# Mutating a nanobody against ribosomal protein L13

The target, ribosomal protein L13 from Clostridium: MSNDVNIILEKIKMSPKVRSGNDLIVVLSSNAVKLSTERFNEAVEYIWECKLVKILKVERRGIYIAKIYVDVTT

The starting nanobody, numbered sequentially along its chain: QLQLVESGGGLVQAGGSLRLSCTASGSVKKQGWFRQGPGKEREFVASIGWKTSIAYYADSVKGRFTISRDNAKNTLYLQMNSLKSEDTAVYYCAAVEEGDDDNGETHWGKGTRVTVSS

Predicted starting complex, target first:
């Protein structure tokens, strides 16, 4: 697990949470962390594939993921 | 300018298979497949890292589609198995040119149509 993955996971933990119906959501933009677009995308793809958090959807700019919507409901 | 040419689309019965190809005119660092079904927004299908060869798939196609790359031919493939009517779409190859900066422009092919009949 790379340092980039931990950066994103920690940022999710420290981010404001928004209630949407029964869900508690964190919205994380790629520019909210000090990672290049490439590093952000590689790390998010790993997190998503390994199901380290529940990603509900993403927003893209072209092929790149620009924003993720994470379900943090406990 | 980077050019991407898709091929391999067509009409296929549900449960069937197709292989899509995308040949790039230059070096790329990130590639993937997107699709746009009738009346729908374009959606992500699969991507593959240039150096790592790590593939990522949309949940709707995981286990049925396989993305791969032939470096010698500079060609990206999408093997589509167990096709469903929901897979009917125009499939687009997408790539970012190697050597572009962090926010390099995504280049798109013109698309190849896949129709899955029931």
């Amino acid at each position: 697990m790379s340092n980039d993955v931990n950066i994103i996971l920690e940022k999710i933990k420290m981010s404001p949470k928004v209630r949407s119906g029964n869900d508690l959501i964190v919205v994380l933009s790629s520019n909210a962390v000090k990672l290049s677009t490439e590093r952000f995308n590689e790390a998010v793809e790993y997190i998503w594939e390994c199901k380290l958090v529940k990603i509900l959807k993403v927003e893209r700019r072209g092929i790149y993921i620009a924003k993720i919507y994470v379900d943090v409901t406990t | 300018q980077l050019q991407l040419v898709e091929s391999g689309g067509g009409l296929v019965q549900a449960g069937g298979s197709l292989r899509l190809s995308c040949t790039a005119s230059g070096s790329v660092k990130k590639q993937g497949w997107f699709r746009q079904g009738p009346g729908k927004e374009r959606e992500f299908v699969a991507s593959i890292g240039w150096k790592t060869s790590i593939a990522y798939y949309a949940d709707s196609v995981k286990g049925r589609f396989t993305i791969s790359r032939d470096n010698a031919k500079n060609t990206l493939y999408l093997q589509m198995n167990s096709l469903k009517s929901e897979d009917t779409a125009v499939y687009y190859c997408a790539a970012v040119e190697e050597g572009d900066d962090d926010n390099g422009e995504t280049h798109w092919g013109k698309g190849t149509r896949v129709t899955v009949s029931s």

All structures and outcomes below were computed predictions, not measurements.

1. The first round changed the nanobody's lysine 30 to leucine and tyrosine 56 to phenylalanine. Lys30 had formed a salt bridge with target Glu45 and rested against Ile63 and Tyr64, while Tyr56 touched target Glu45 and Glu49. The pair scored below the starting design, which remained the reference, or best design so far. Leu30 kept the nonpolar contacts, Phe56 lay against target Trp48, and the nanobody's Gly104 gained a backbone hydrogen bond to target Tyr64. Leaving Glu45 without a positive partner was the likely cost.

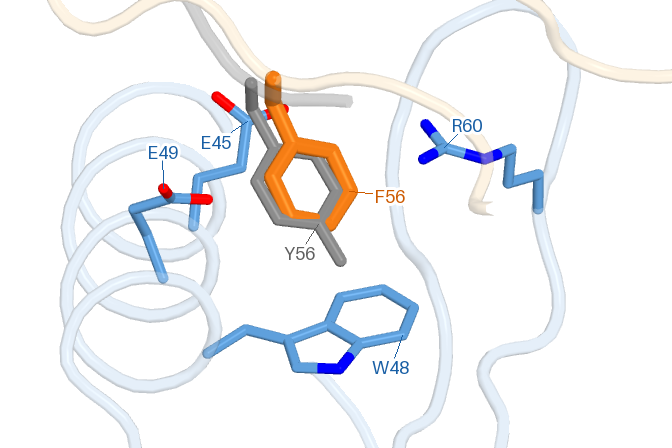
Tyrosine 56 to phenylalanine near target Glu45, Trp48, Glu49 and Arg60, with the old side chain gray, the new one orange and target residues blue. Only one of the repeated predictions is pictured each time, with dashes for its possible hydrogen bonds; the description keeps to bonds found in a majority of the models.

2. Tyrosine 56 to phenylalanine was then tried alone, removing the hydroxyl from the ring beside target Glu45 and Glu49. It was predicted to improve binding and became the reference. Phe56 kept both contacts and added target Trp48, suggesting that a plain aromatic ring fitted this helical surface better.

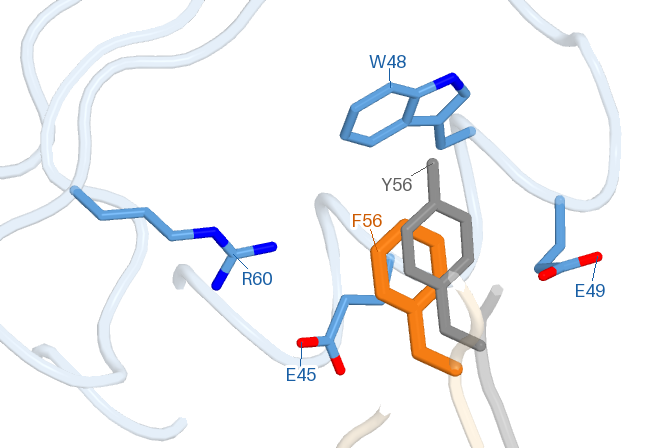
Tyrosine 56 to phenylalanine, with target Glu45, Trp48, Glu49 and Arg60.

3. Lysine 30 to glutamine was paired with phenylalanine 56 to tyrosine, altering the salt bridge to target Glu45 and the ring on Glu45, Trp48 and Glu49. The predicted loss was large. Gln30 offered Glu45 a neutral hydrogen bond, and Tyr56 bonded to that glutamate's backbone but left Glu49, which the nanobody's Ile54 now touched. Both the lost charge and the restored hydroxyl may have contributed.

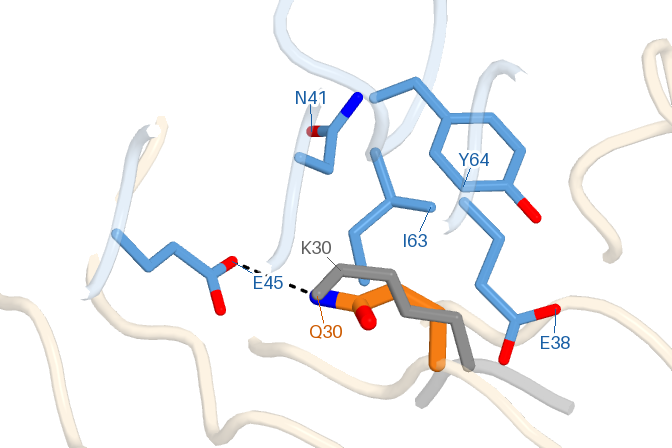
Lysine 30 to glutamine, with target Glu45, Ile63 and Tyr64.

4. This round changed alanine 94 to tyrosine and threonine 106 to isoleucine. Ala94 had only grazed target Ile63, whereas Thr106 sat against target Gly62 and Ile63 and hydrogen-bonded to the latter's backbone. The variant scored far below the reference and could not be placed reliably on the target. Isoleucine lacks threonine's hydroxyl and tyrosine needs much more room than alanine, so either could have been responsible.

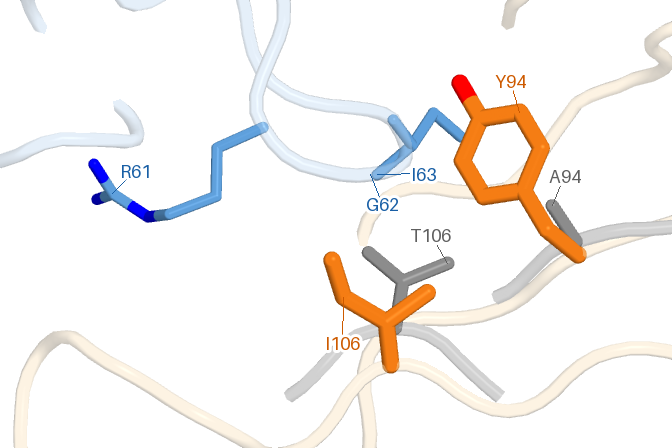
Threonine 106 to isoleucine and alanine 94 to tyrosine, overlaid on the earlier pose beside target Arg61, Gly62 and Ile63.

5. Serine 47 to isoleucine replaced a side chain hydrogen-bonded to target Glu45. It came out behind in the prediction. Ile47 touched target Ile63 instead, and the nanobody's Lys62 came near the like-charged target Lys51. The nonpolar contact apparently did not repay these changes.

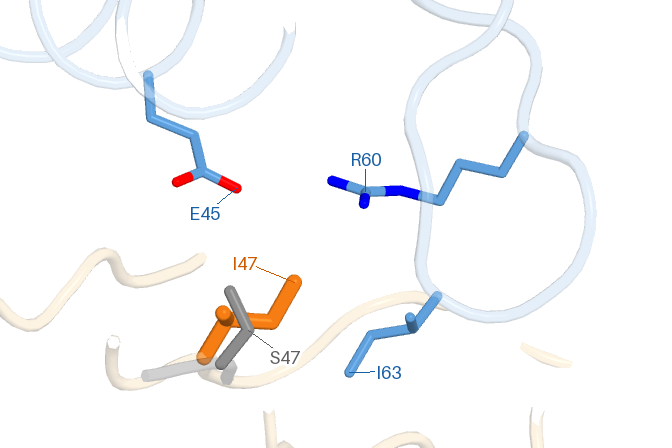
Serine 47 to isoleucine, with target Glu45, Arg60 and Ile63.

6. Lysine 30 to isoleucine, alanine 94 to phenylalanine and asparagine 103 to tryptophan came together. Lys30 had paired with target Glu45, while Ala94 and Asn103 brushed target Ile63 and Arg61, respectively. The set was predicted to impair binding severely. No dependable arrangement emerged, so the lost charge could not be separated from the added bulk.

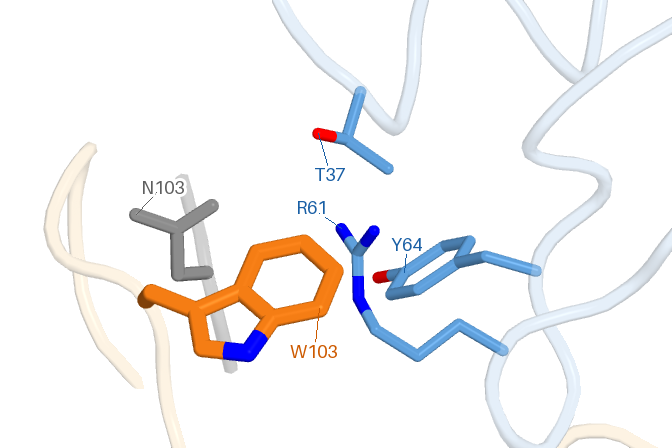
Asparagine 103 to tryptophan, overlaid on the earlier pose beside target Thr37, Arg61 and Tyr64.

7. Next came glycine 32 to methionine and valine 96 to aspartate. Gly32 had lightly touched target Ile63, and Val96 lay against target Tyr64. The variant fell far behind in the prediction, and its placement was uncertain. Crowding Ile63 or putting a charge against this nonpolar patch could explain the loss.

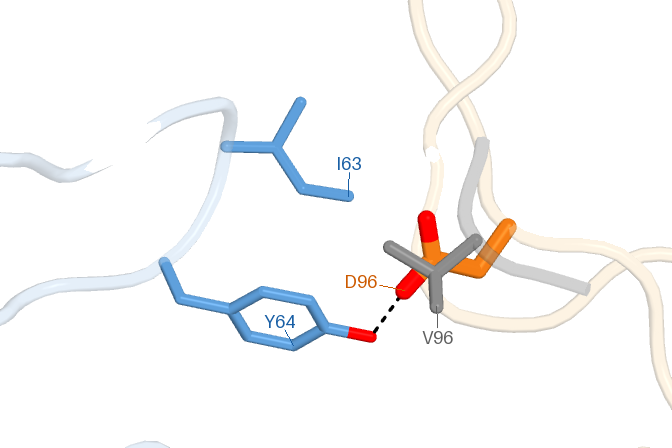
Valine 96 to aspartate, with target Ile63 and Tyr64.

8. Lysine 30 to leucine returned alongside glycine 49 to arginine. Lys30 had bridged to target Glu45, while Gly49 had no consistent contact. The pair gave a predicted gain and became the reference. Leu30 stayed against target Ile63 and Tyr64, and Arg49 formed salt bridges with target Glu38, Glu42 and Glu45, although the nanobody's Ser47 lost its hydrogen bond. Arginine probably more than replaced the charge missing in round 1, since its long, positive side chain can reach neighboring acids along a helix.

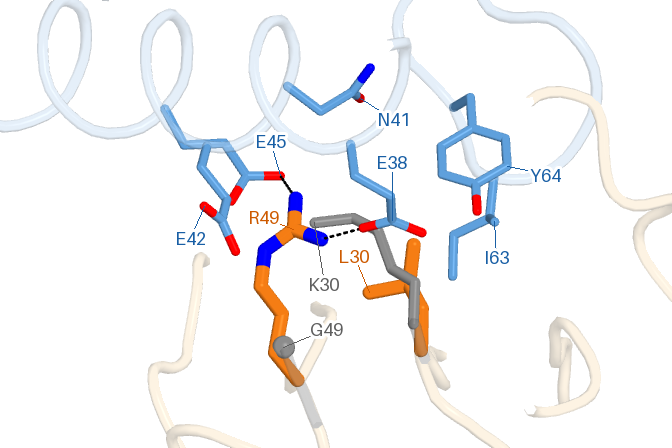
Lysine 30 to leucine and glycine 49 to arginine, with target Glu38, Glu42, Glu45, Ile63 and Tyr64.

9. Arginine 49 to asparagine was combined with asparagine 103 to aspartate. Arg49 had engaged the target's glutamate cluster, and Asn103 skimmed target Thr37 and Arg61. The result scored below the reference. Asn49 made only a hydrogen bond to target Glu42, while Asp103 gained a hydrogen bond to Thr37 and a salt bridge with Arg61, apparently too little compensation.

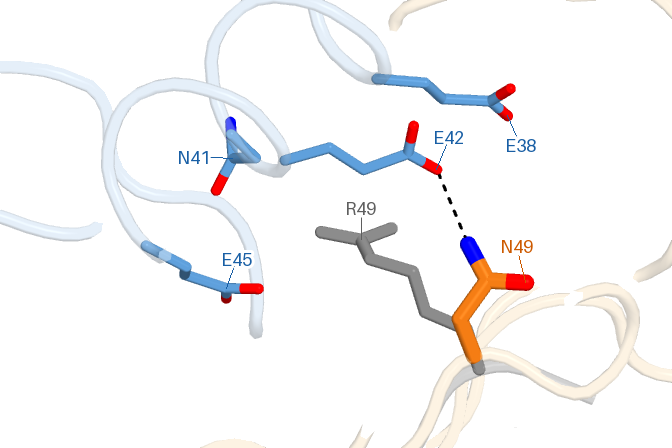
Arginine 49 to asparagine, with target Glu38, Asn41, Glu42 and Glu45.

10. Arginine 49 to asparagine was next joined by phenylalanine 56 to tyrosine, changing residues that together spanned the target helix from Glu38 to Glu49. A large predicted loss followed. Asn49 merely rested on target Glu42 and Tyr56 on Glu45, so lost salt bridges and reduced ring packing probably both mattered.

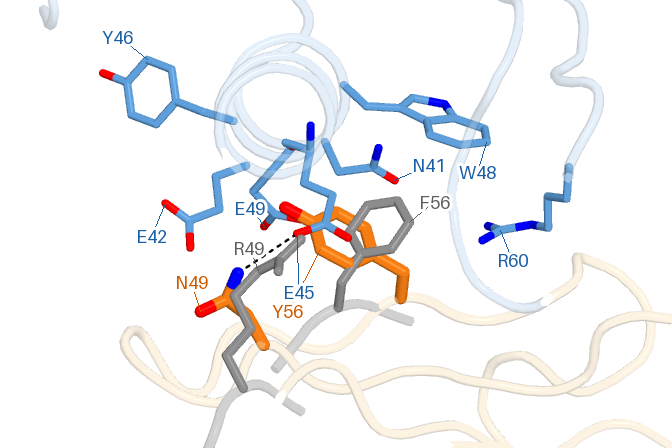
Phenylalanine 56 to tyrosine and arginine 49 to asparagine, with target Glu42, Glu45, Trp48 and Glu49.

11. Arginine 49 to asparagine alone replaced the partner of target Glu38, Glu42 and Glu45. It was predicted to be very harmful. A hydrogen bond to Glu42 took the place of the salt bridges, and the nanobody's Phe56 slipped off target Glu49. This isolated the value of Arg49 and suggested that Asp103 had softened the loss in round 9.

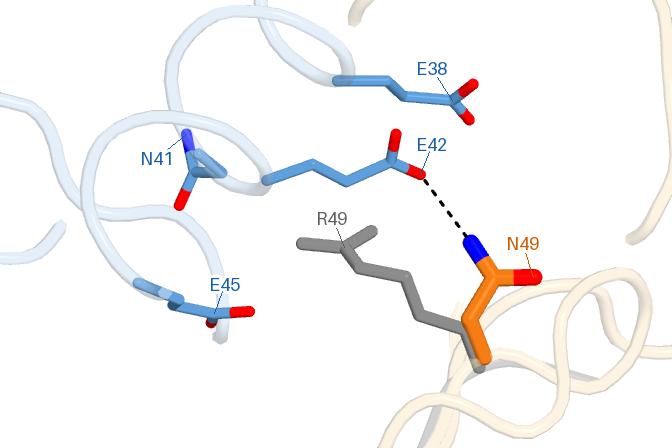
Arginine 49 to asparagine beside target Glu38, Asn41, Glu42 and Glu45.

12. This round changed lysine 29 to tyrosine and threonine 106 to arginine. Lys29 had formed a salt bridge with target Glu38, and Thr106 held the target at Gly62 and Ile63. The variant scored far below the reference, with no trustworthy placement. As in round 4, losing the snug threonine was a plausible cause, but the accompanying mutation could also have been to blame.

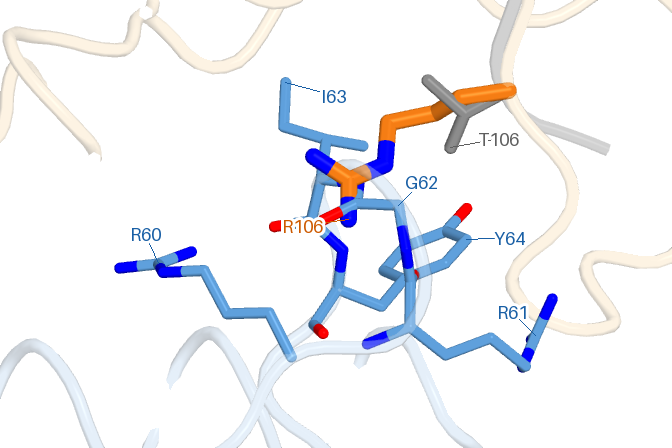
Threonine 106 to arginine, overlaid on the earlier pose beside target Arg60 through Tyr64.

13. Leucine 30 to phenylalanine, glycine 32 to alanine and arginine 49 to asparagine were tried together. Leu30 had touched target Ile63 and Tyr64, Gly32 grazed Ile63, and Arg49 bridged the glutamates. The prediction put this variant far behind. Phe30 and Ala32 both met Ile63, but position 30 lost Tyr64, Asn49 only hydrogen-bonded to target Glu42, and Phe56 left target Glu49. Removing the arginine could by itself account for the result.

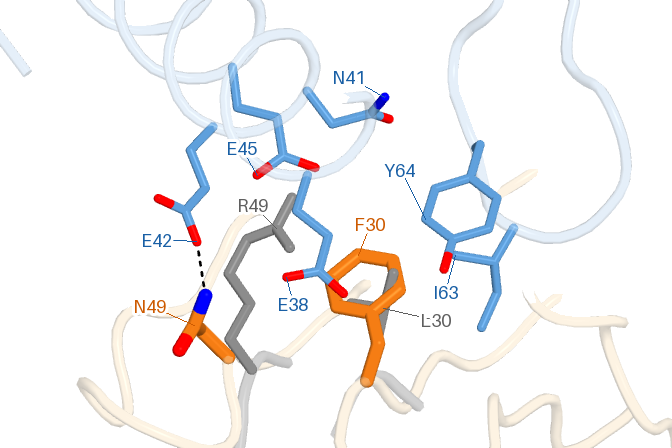
Arginine 49 to asparagine and leucine 30 to phenylalanine, with target Glu38, Glu42, Glu45, Ile63 and Tyr64.

14. Isoleucine 54 to arginine, alanine 55 to proline and glycine 104 to serine followed. Ile54 and Ala55 had no lasting contacts, and Gly104 brushed target Arg61 and Tyr64. The set came out ahead in the prediction and became the reference. Arg54 formed a salt bridge with target Glu49, while Pro55 and Ser104 scarcely reached Glu49 and Tyr64, respectively. The new charge pair was the likeliest explanation, though none of these mutations was tested alone.

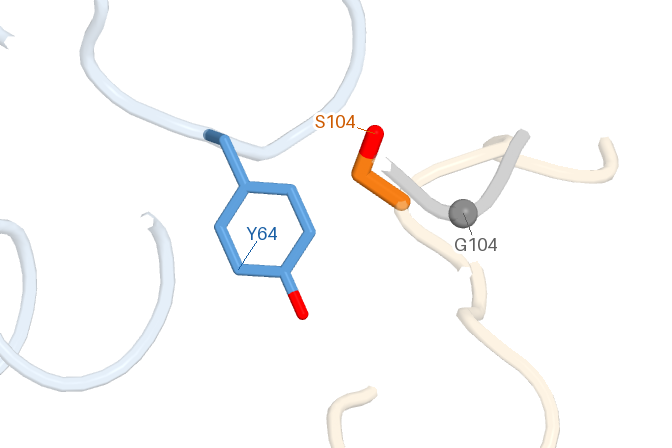
Glycine 104 to serine, with target Tyr64.

15. Serine 47 to alanine trimmed a residue by now only marginally in contact with target Glu45 and Ile63. It was predicted to be harmless but was not kept. Ala47 still grazed Ile63, and the hydroxyl was probably dispensable because its hydrogen bond had already gone.

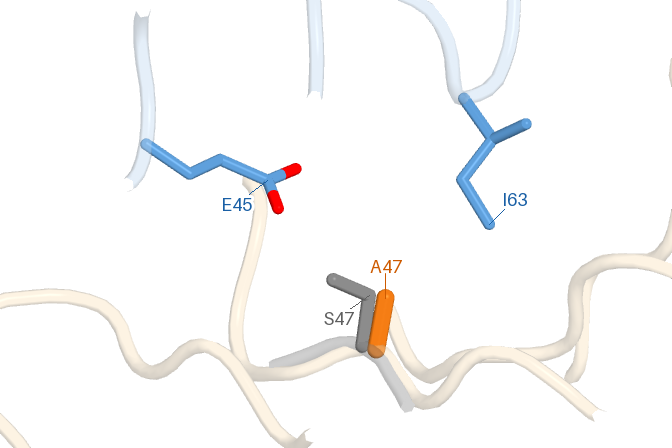
Serine 47 to alanine, with target Glu45 and Ile63.

16. Glutamine 31 to tryptophan came with serine 53 to glycine. Gln31 had just reached target Ile63, and Ser53 had no regular partner. The variant scored about level with the reference, which was retained. Neither new residue added a contact, suggesting that both positions were peripheral.

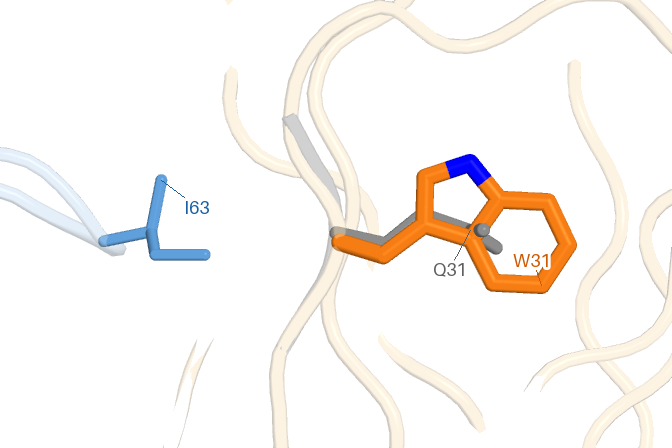
Glutamine 31 to tryptophan, with target Ile63.

17. Phenylalanine 56 to tyrosine, alone this time, added a hydroxyl to the ring lying on target Glu45, Trp48 and Glu49. It was predicted to impair binding greatly. Tyr56 kept Glu45 and Trp48 but lost Glu49, perhaps because accommodating the hydroxyl shifted the ring.

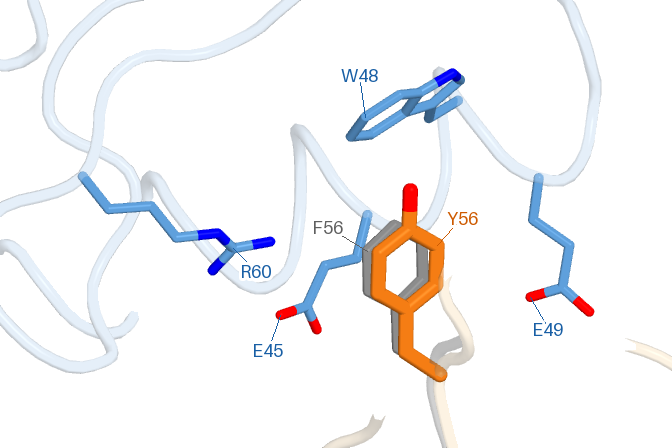
Phenylalanine 56 to tyrosine, with target Glu45, Trp48, Glu49 and Arg60.

18. Phenylalanine 56 to glutamine exchanged the same ring for a flexible, polar side chain. The variant scored far below the reference. Gln56 also reached target Glu45 and Trp48 but missed Glu49, consistent with a site that preferred a flat, nonpolar partner.

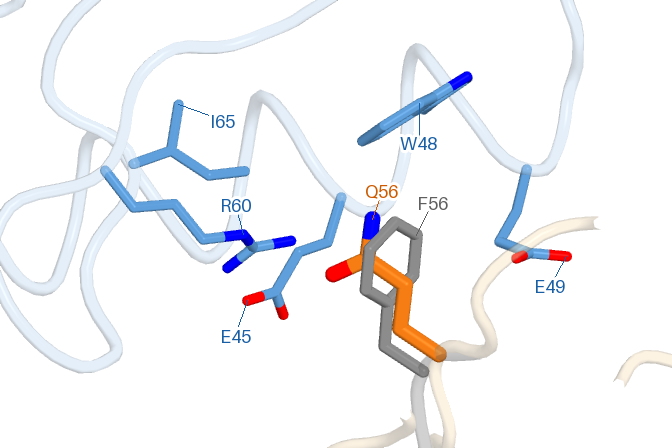
Phenylalanine 56 to glutamine, with target Glu45, Trp48, Glu49, Arg60 and Ile65.

19. Glutamate 98 to aspartate shortened a nanobody side chain with no stable target contact. The prediction was essentially unchanged, and the reference stood. Asp98 found no partner either, which probably explained the indifference.

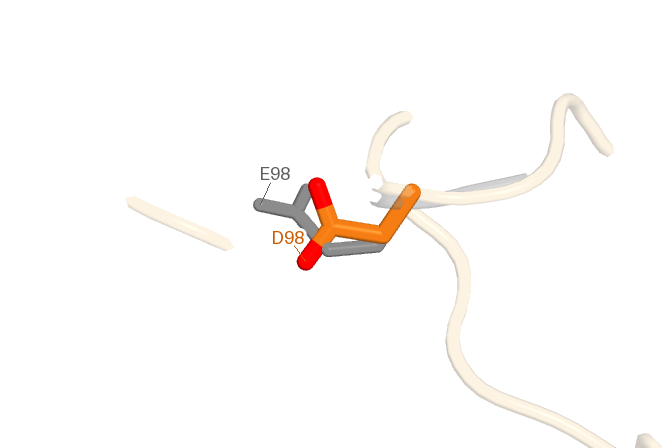
Glutamate 98 to aspartate, with no target residue near enough to draw.

The best design came from round 14 and scored far above the start, with a confidently predicted interface. It carried Phe56 from round 2, Leu30 and Arg49 from round 8, and Arg54, Pro55 and Ser104 from round 14.

Its sequence: QLQLVESGGGLVQAGGSLRLSCTASGSVKLQGWFRQGPGKEREFVASIRWKTSRPFYADSVKGRFTISRDNAKNTLYLQMNSLKSEDTAVYYCAAVEEGDDDNSETHWGKGTRVTVSS

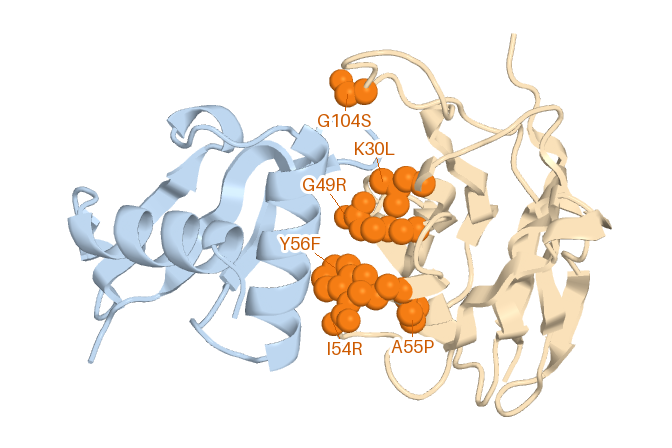
The final complex, with the target pale blue, the nanobody pale orange and side chains that differ from the start as orange spheres.

Against the target's acidic helix, the predictions favored long, positive side chains: nanobody Arg49 bridging to target Glu38 and Glu45 while lying against Glu42, and probably Arg54 pairing with target Glu49. They also favored phenylalanine at nanobody position 56, the only residue tried there that covered target Glu45, Trp48 and Glu49 together.

Against the target stretch from Arg60 to Tyr64, they favored a largely nonpolar nanobody surface of Leu30, Phe34, Phe44, Val96 and Trp108, with Thr106 hydrogen-bonding to the backbone of target Ile63. Leu30 came out ahead only when Arg49 supplied a charge for target Glu45.

The predictions argued against tyrosine or glutamine at nanobody position 56 and against leaving the target's glutamates without a positive partner. Bulk at nanobody positions 32 and 94, a negative charge at 96 and replacement of Thr106 also looked risky, although each was seen only alongside other mutations.